Q: One aspartate on a target helix pairs with both an arginine and a lysine of the starting binder. The target is the putative pre-16S rRNA nuclease of Opitutus terrae, and the design is a 63-residue minibinder.

Target: MRCLGIDYGTRRIGLAYGDELGVATPLPALVEADPAKRWQSLLATARQRRVTDLVVGHPLNMDDTAGPKAKEAEAVAARLRTELAGVDVHLVDERLTSYEAEATISKTQRRAVRASGVIDSRAATLILQDFLDQRFPPPLPHPAE

Starting binder: PSNLSPEQREAYERMERAAIFQAEQIARKGVTLEAVAAVFKEDYPELSDELRLKILEEKKAEL

A model of the two together, with the target as the first chain:
């Protein structure tokens, strides 16, 4: 299994990679103002990495309705299914993942990550990590007594 | 650090930044640093196996 996590945006696409090890790794975001070139770069990346699964963030509203961004994610997923044969495309609920990301990065690390441009792929990394945790669950923590 | 070519230096710095995200996930998922370093080999082939592992060890220690 070779997974690519995608945070689709208007000027950039955040990217993350993961496999059966179950750990999501940030990749450089695709930064391209031309939407057609940005789309072709996404397809090229998926083909070059021989992905089996694409994981797209699904930003539903808190009442489970699909707002404009969630509808855009659904359209992106449908288009990917049409244009990448043999690849499974998943929509992953992202309403809680941003909170966990902020909790896991120190203030010093946040500054270094922001300066490097890797912050543009942070959302994709969290989306993919949530998907991988469902497939390859972490060990259960000891419950508090 | 050792003497790195410009290409190796760039790859080192890119991997170093990416490893920040993985260091916390390594502990949580209960995977070895060696297994994660092997995943990085595809994206950072310019670096040696020893150097990839060292970067991950350093970022884990910074947690």
């Amino acid at each position: 299994m070779r997974c690519l996590g995608i945070d689709y945006g208007t000027r950039r696409i955040g990217l993350a990679y993961g496999d059966e090890l179950g750990v999501a790794t940030p990749l450089p975001a695709l930064v391209e103002a031309d939407p057609a070139k940005r789309w072709q770069s996404l397809l090229a990346t998926a083909r070059q990495r021989r992905v089996t699964d694409l994981v797209v963030g699904h930003p539903l509203n808190m009442d489970d309705t699909a707002g404009p961004k969630a509808k855009e994610a659904e359209a992106v997923a449908a288009r990917l299914r049409t244009e990448l044969a043999g690849v499974d495309v998943h929509l992953v609920d992202e309403r809680l993942t941003s909170y966990e990301a902020e909790a896991t990065i120190s203030k010093t690390q946040r500054r270094a990550v922001r300066a490097s441009g890797v912050i543009d792929s942070r959302a994709a990394t969290l989306i993919l990590q949530d998907f991988l945790d469902q497939r390859f669950p972490p060990p259960l923590p000891h419950p508090a007594e | 650090p050792s003497n790195l070519s410009p290409e190796q230096r760039e790859a080192y710095e890119r991997m170093e930044r990416a490893a920040i995200f993985q260091a916390e996930q390594i502990a949580r998922k209960g995977v070895t640093l060696e297994a994660v370093a092997a995943v990085f080999k595809e994206d950072y082939p310019e670096l040696s196996d020893e150097l990839r592992l060292k970067i991950l060890e350093e970022k884990k220690a910074e947690l």

What surrounds that aspartate?

A: Every structure and binding effect here is computed, not measured. The aspartate is target Asp133, and its partners are Arg28 and Lys29 on the binder's first helix. Earlier on that helix, Phe21 lies in a largely nonpolar patch around target Pro26 and Val118. The binder's second helix covers target Tyr17, Leu21 and Thr25.

Q: What's the verdict on the first trial, phenylalanine 21 to leucine with glutamate 24 to aspartate?

A: Indifferent: no real change in predicted binding, so the start remains the running best. The smaller leucine keeps target Pro26 and Arg122 but gives up Ile105, Val113 and Val118. Binder Ala18 and Gln22 now meet target Pro26, which may compensate.

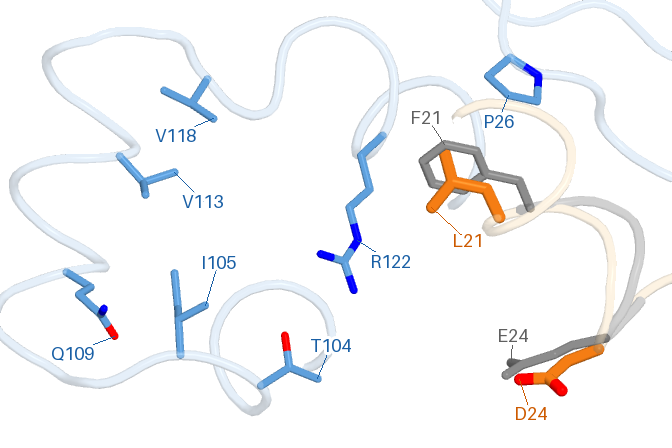
Phenylalanine 21 to leucine and glutamate 24 to aspartate, with old side chains gray, new ones orange and target residues, including Pro26 and Arg122, blue. Each close-up shows one of several predicted models, with close polar atoms joined by dashes; the text follows the consensus of the predictions, so the two can differ.

Q: Is binding enhanced by glutamate 24 to aspartate alone?

A: No, it is predicted to be essentially unaltered, and the substitution is not kept. The glutamate only grazes target Thr104 and Gln109, and the shorter aspartate has no lasting contact, so there seems little to lose.

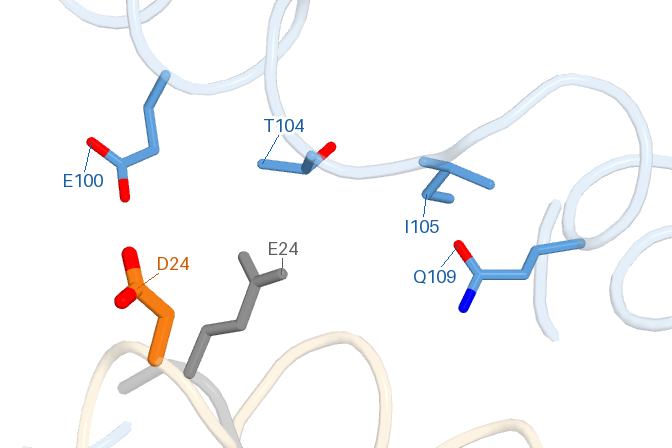
Glutamate 24 to aspartate, near target Thr104 and Gln109.

Q: Summarise the consequence of arginine 17 to valine with isoleucine 20 to glutamate.

A: Greatly enhanced binding in the prediction, making this the running best. Arg17 lay against target Ser116, whereas valine meets Ala115 and Val118, a plausible match for a compact nonpolar side chain. Binder position 20 leaves target Gln109 and just brushes Arg111. Elsewhere, binder Glu13 gains a salt bridge to target Arg114, and binder Arg14 and Ala18 reach target Val118 and Pro26, respectively. Neither substitution can be credited alone.

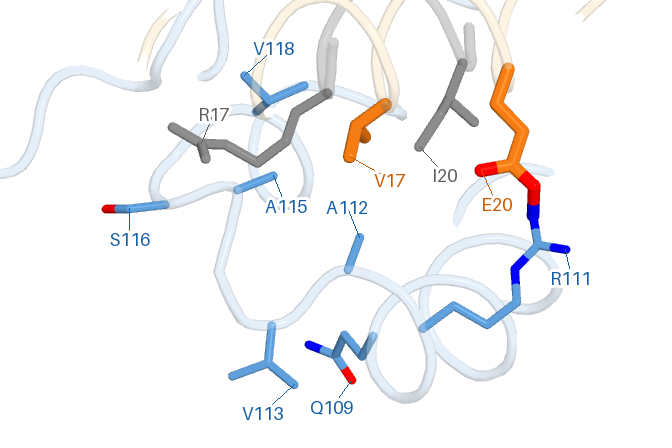
Arginine 17 to valine and isoleucine 20 to glutamate, with target Gln109, Ala115, Ser116 and Val118.

Q: Tell me what alanine 18 to threonine with arginine 28 to valine does to affinity.

A: It lowers predicted affinity sharply, and both are dropped. Threonine still touches target Pro26. Valine keeps target Pro138 but cannot form the salt bridge to Asp133, and binder Gln22 loses its hydrogen bond to target Gln129. Those polar losses are a likely cause, though threonine may contribute.

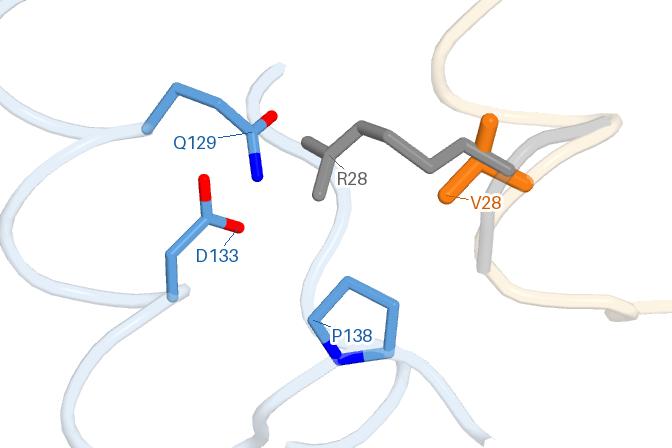
Arginine 28 to valine, with target Gln129, Asp133 and Pro138.

Q: Is binding worse or better with alanine 35 to tryptophan and valine 36 to phenylalanine?

A: Far worse, as modelled, so the running best stands. On the second helix, Ala35 rests against target Leu21 and Val36 scarcely reaches it. Large aromatic rings may not fit there, but the variant has no reliable pose to show this.

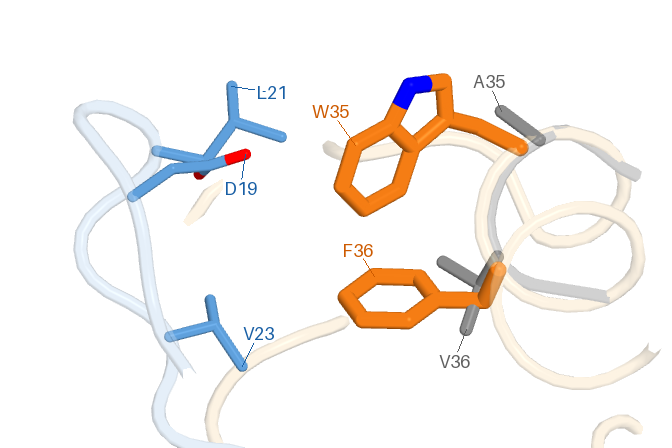
Alanine 35 to tryptophan and valine 36 to phenylalanine near target Leu21 and Val23, with the old binder laid onto the new pose.

Q: If the substitution were lysine 29 to tyrosine, would binding suffer?

A: Yes, predicted binding suffers badly, and lysine stays. It hydrogen-bonds to the backbone of target Gly22 and Phe136, lies along Val23 and Pro138, and pairs with Asp133. With tyrosine, the binder cannot be placed with confidence. A rigid, neutral ring probably cannot replace a flexible chain with a positive tip.

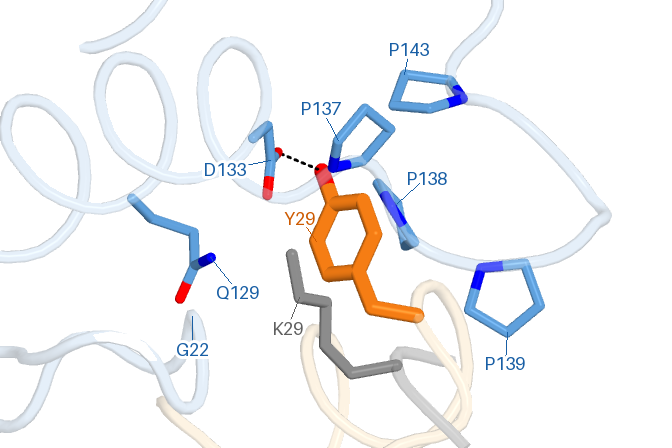
Lysine 29 to tyrosine, with target Gly22, Asp133 and Pro138.

Q: What's the verdict on glutamine 25 to asparagine?

A: Favorable: stronger predicted binding, and Asn25 joins the running best. Both amides lie against target Gln129 from the first helix. The shorter one may fit with less freedom to lose, but the contacts don't explain the gain.

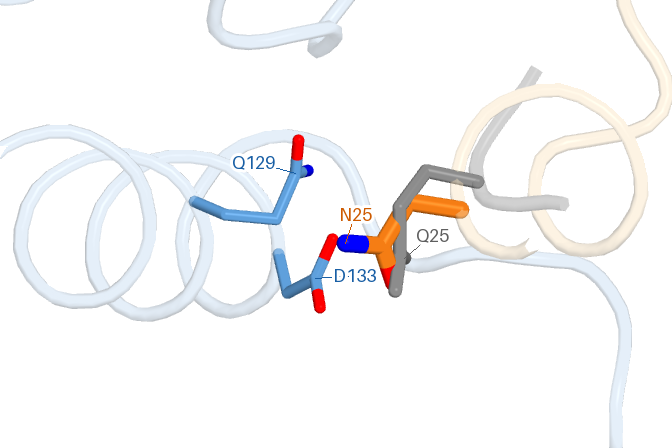
Glutamine 25 to asparagine, with target Gln129 and Asp133.

Q: Is binding enhanced by valine 36 to glutamate with glutamate 42 to leucine?

A: No, it is predicted to diminish, and neither is kept. Glu36 puts a charge against nonpolar target Val23, while Leu42 retains target Tyr17 but forfeits the salt bridge to Arg2. Hydrogen bonds from binder Lys29 to target Gly22 and from binder Asp43 to target Thr25 also disappear. Either substitution could be responsible.

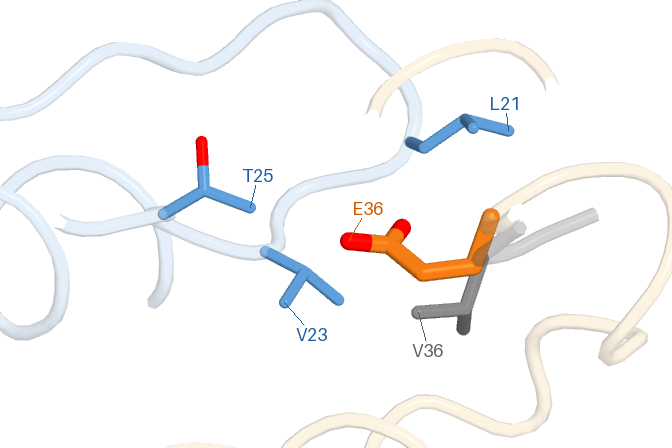
Valine 36 to glutamate, with target Leu21, Val23 and Thr25.

Q: Sum up glutamate 20 to arginine with arginine 28 to alanine.

A: Much reduced binding is predicted, so the running best holds. Arg20 settles against target Gln109, where glutamate only skimmed Lys107 and Thr108. Ala28 has neither the reach nor the charge to pair with target Asp133. That echoes the valine at 28, though again another substitution clouds the cause.

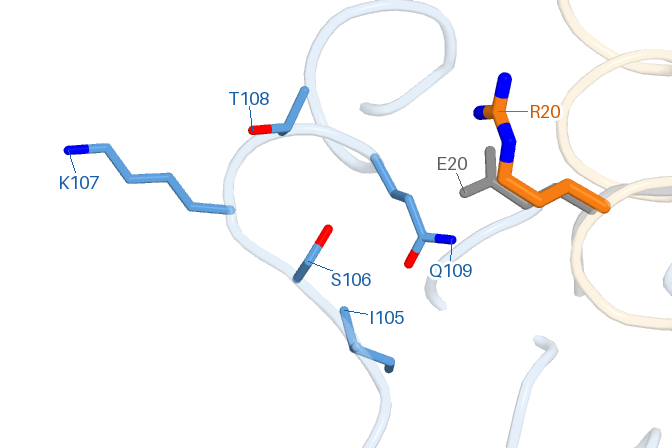
Glutamate 20 to arginine, with target Lys107, Thr108 and Gln109.

Q: What does glutamate 13 to histidine do to affinity?

A: It leaves computed affinity about the same, and glutamate stays. Neither side chain holds a steady contact from this first-helix position. The earlier salt bridge to target Arg114 is already absent from the running best.

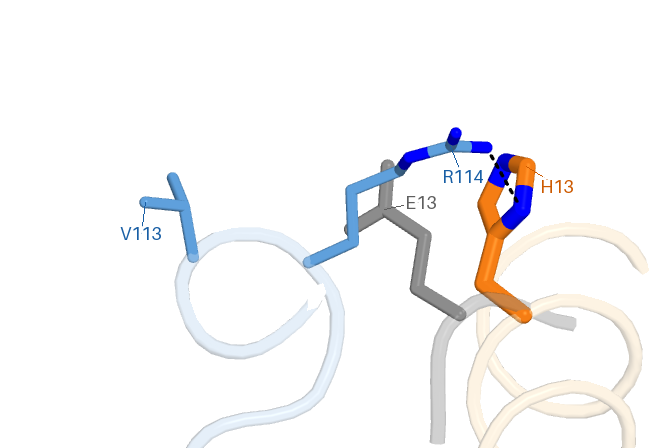
Glutamate 13 to histidine, near target Val113 and Arg114.

Q: Is binding worse or better with glutamate 20 to isoleucine and lysine 60 to leucine?

A: Far worse in the prediction, and both are discarded. Ile20 regains target Gln109, while binder Phe21 loses target Thr125 and binder Gln22 its hydrogen bond to target Gln129. Position 60, on the binder's third helix, has no stable target contact either way. Suspicion therefore falls on isoleucine, although leucine could affect the binder's own fold.

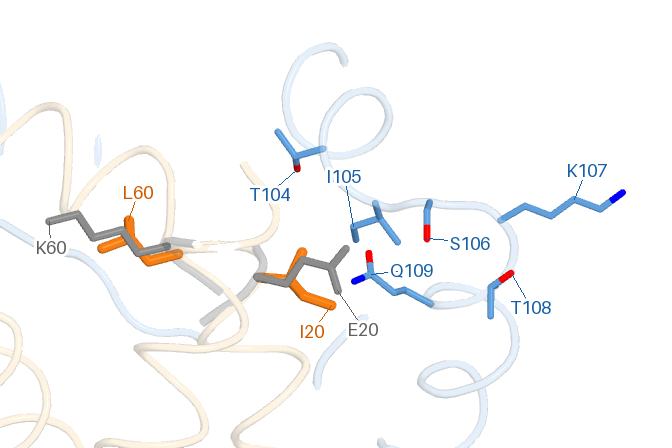
Glutamate 20 to isoleucine and lysine 60 to leucine, with target Lys107, Thr108 and Gln109.

Q: Would binding suffer with alanine 18 to leucine and tyrosine 44 to arginine?

A: Yes, it is expected to suffer greatly, and the running best is unchanged. Binder Ala18 sits against target Pro26, and Tyr44, in a binder loop, lightly touches target Pro26 and Val118. Extra bulk or charge may disturb this nonpolar patch, but the new pose is too uncertain to tell.

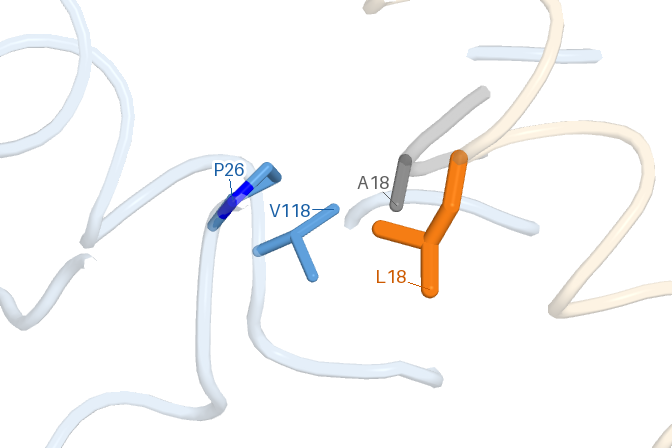
Alanine 18 to leucine, with target Pro26 and Val118.

Q: What's the verdict on phenylalanine 21 to isoleucine with valine 31 to phenylalanine?

A: Unfavorable: weaker predicted binding, so neither carries forward. Isoleucine adds target Pro26, Val118 and Ile119, and binder loop residue 31 moves from target Leu21 to Val23, Pro138 and Pro139. However, binder Arg28 loses its bridge to target Asp133, and binder Asn25 leaves target Gln129. The added nonpolar contact apparently fails to repay those losses.

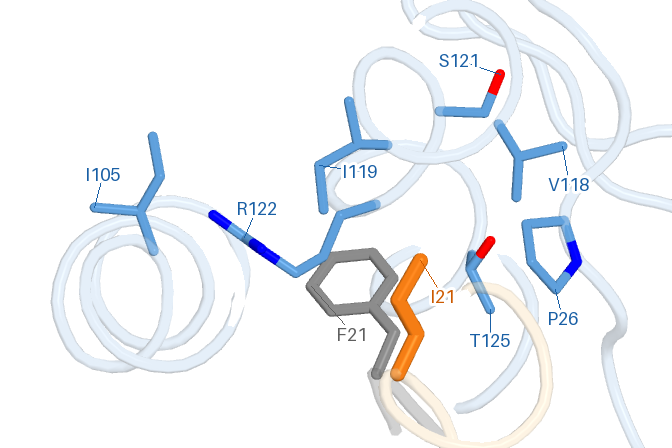
Phenylalanine 21 to isoleucine, with target Pro26, Val118, Ile119 and Arg122.

Q: Is binding enhanced by lysine 29 to arginine with glutamate 42 to lysine?

A: No, modelled binding is diminished, and the pair is set aside. Arginine preserves lysine's backbone hydrogen bonds and salt bridge, though it loses target Val23. Lys42 reverses a charge, breaking the bridge to target Arg2 and loosening contact with Tyr17. The reversal looks the likelier cause, but it is not isolated.

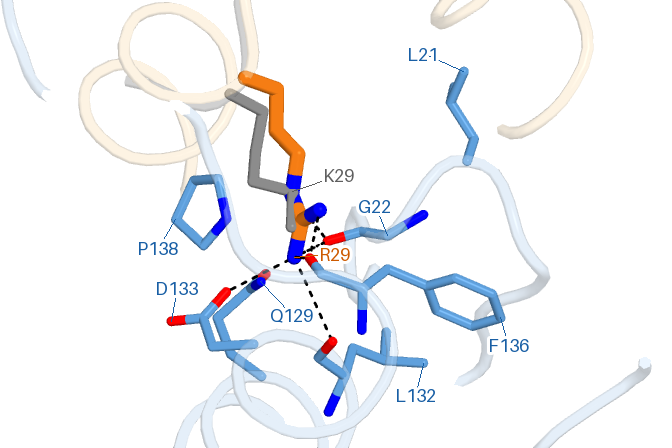
Lysine 29 to arginine, with target Gly22, Asp133 and Phe136.

Q: Summarise the consequence of phenylalanine 21 to methionine with glutamine 22 to threonine.

A: Enhanced predicted binding, and both enter the running best. Phenylalanine was touching target Arg122 and Thr125, while flexible methionine reaches Pro26, Val118, Ile119 and Arg122. Threonine gives up glutamine's hydrogen bonds to target Gln129 and the Ala24 backbone. A closer nonpolar fit, with binder Arg28 still bridged, may outweigh that loss, but the credit belongs to the pair.

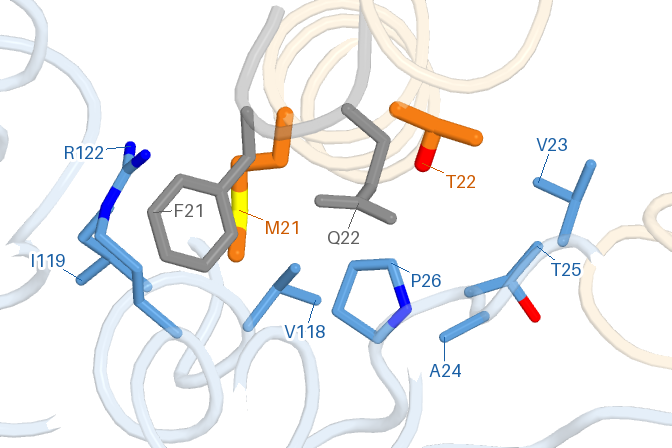
Phenylalanine 21 to methionine and glutamine 22 to threonine, with target Ala24, Pro26, Val118 and Ile119.

Q: Tell me what valine 17 to lysine with arginine 28 to glycine does to affinity.

A: It lowers predicted affinity steeply, and neither is kept. Lysine leaves valine's place among target Gln109, Ala112 and Val118 for Arg111, a like charge. Glycine loses the bridge to target Asp133 and may also loosen the binder's helix. Both could hurt.

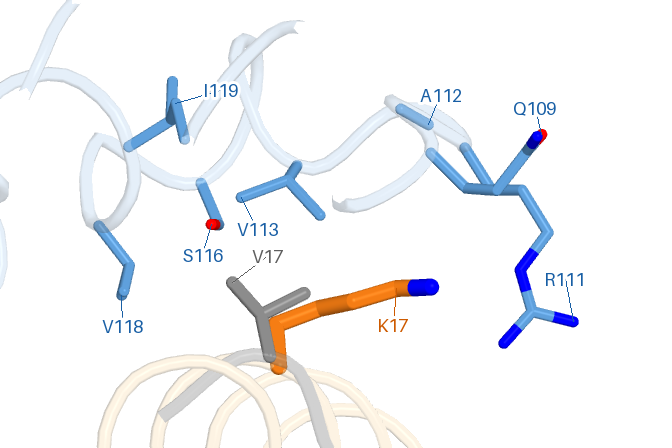
Valine 17 to lysine, with target Gln109, Arg111, Ala112 and Val118.

Q: Which design ranks best overall?

A: The one with arginine 17 to valine, isoleucine 20 to glutamate, phenylalanine 21 to methionine, glutamine 22 to threonine and glutamine 25 to asparagine. It is predicted to bind far better than the start, with a confidently modelled interface.

Its sequence: PSNLSPEQREAYERMEVAAEMTAENIARKGVTLEAVAAVFKEDYPELSDELRLKILEEKKAEL

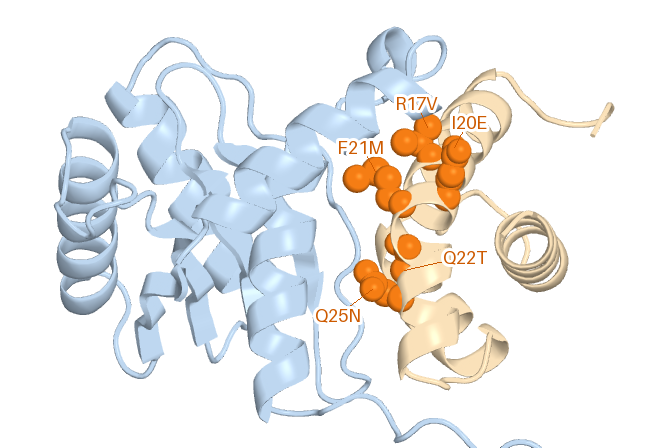
The final complex, with the target pale blue, the binder pale orange and side chains that differ from the start as orange spheres.

Q: What does this target want from a binder?

A: The predictions favor long, positive side chains at binder positions 28 and 29 facing target Asp133, with Lys29 also bonding to the target backbone. Every variant that replaces Arg28 fares far worse, though each carries another substitution. Around target Pro26 and Val118, they favor modest nonpolar residues: the binder's Val17, Ala18 and Met21, the last accompanied by Thr22. They also prefer the short amide Asn25 against target Gln129 and, less certainly, glutamate at binder position 20.

Beyond the first helix, the favored designs keep binder Val31 and Ala35 against target Leu21, and acidic residues at 42 and 43 facing target Arg2 and Arg49. The predictions argue against tyrosine at binder position 29 and, from paired substitutions only, against added bulk at 18, 31, 35 and 36, charge at 17 or 36, and removing the acid at 42.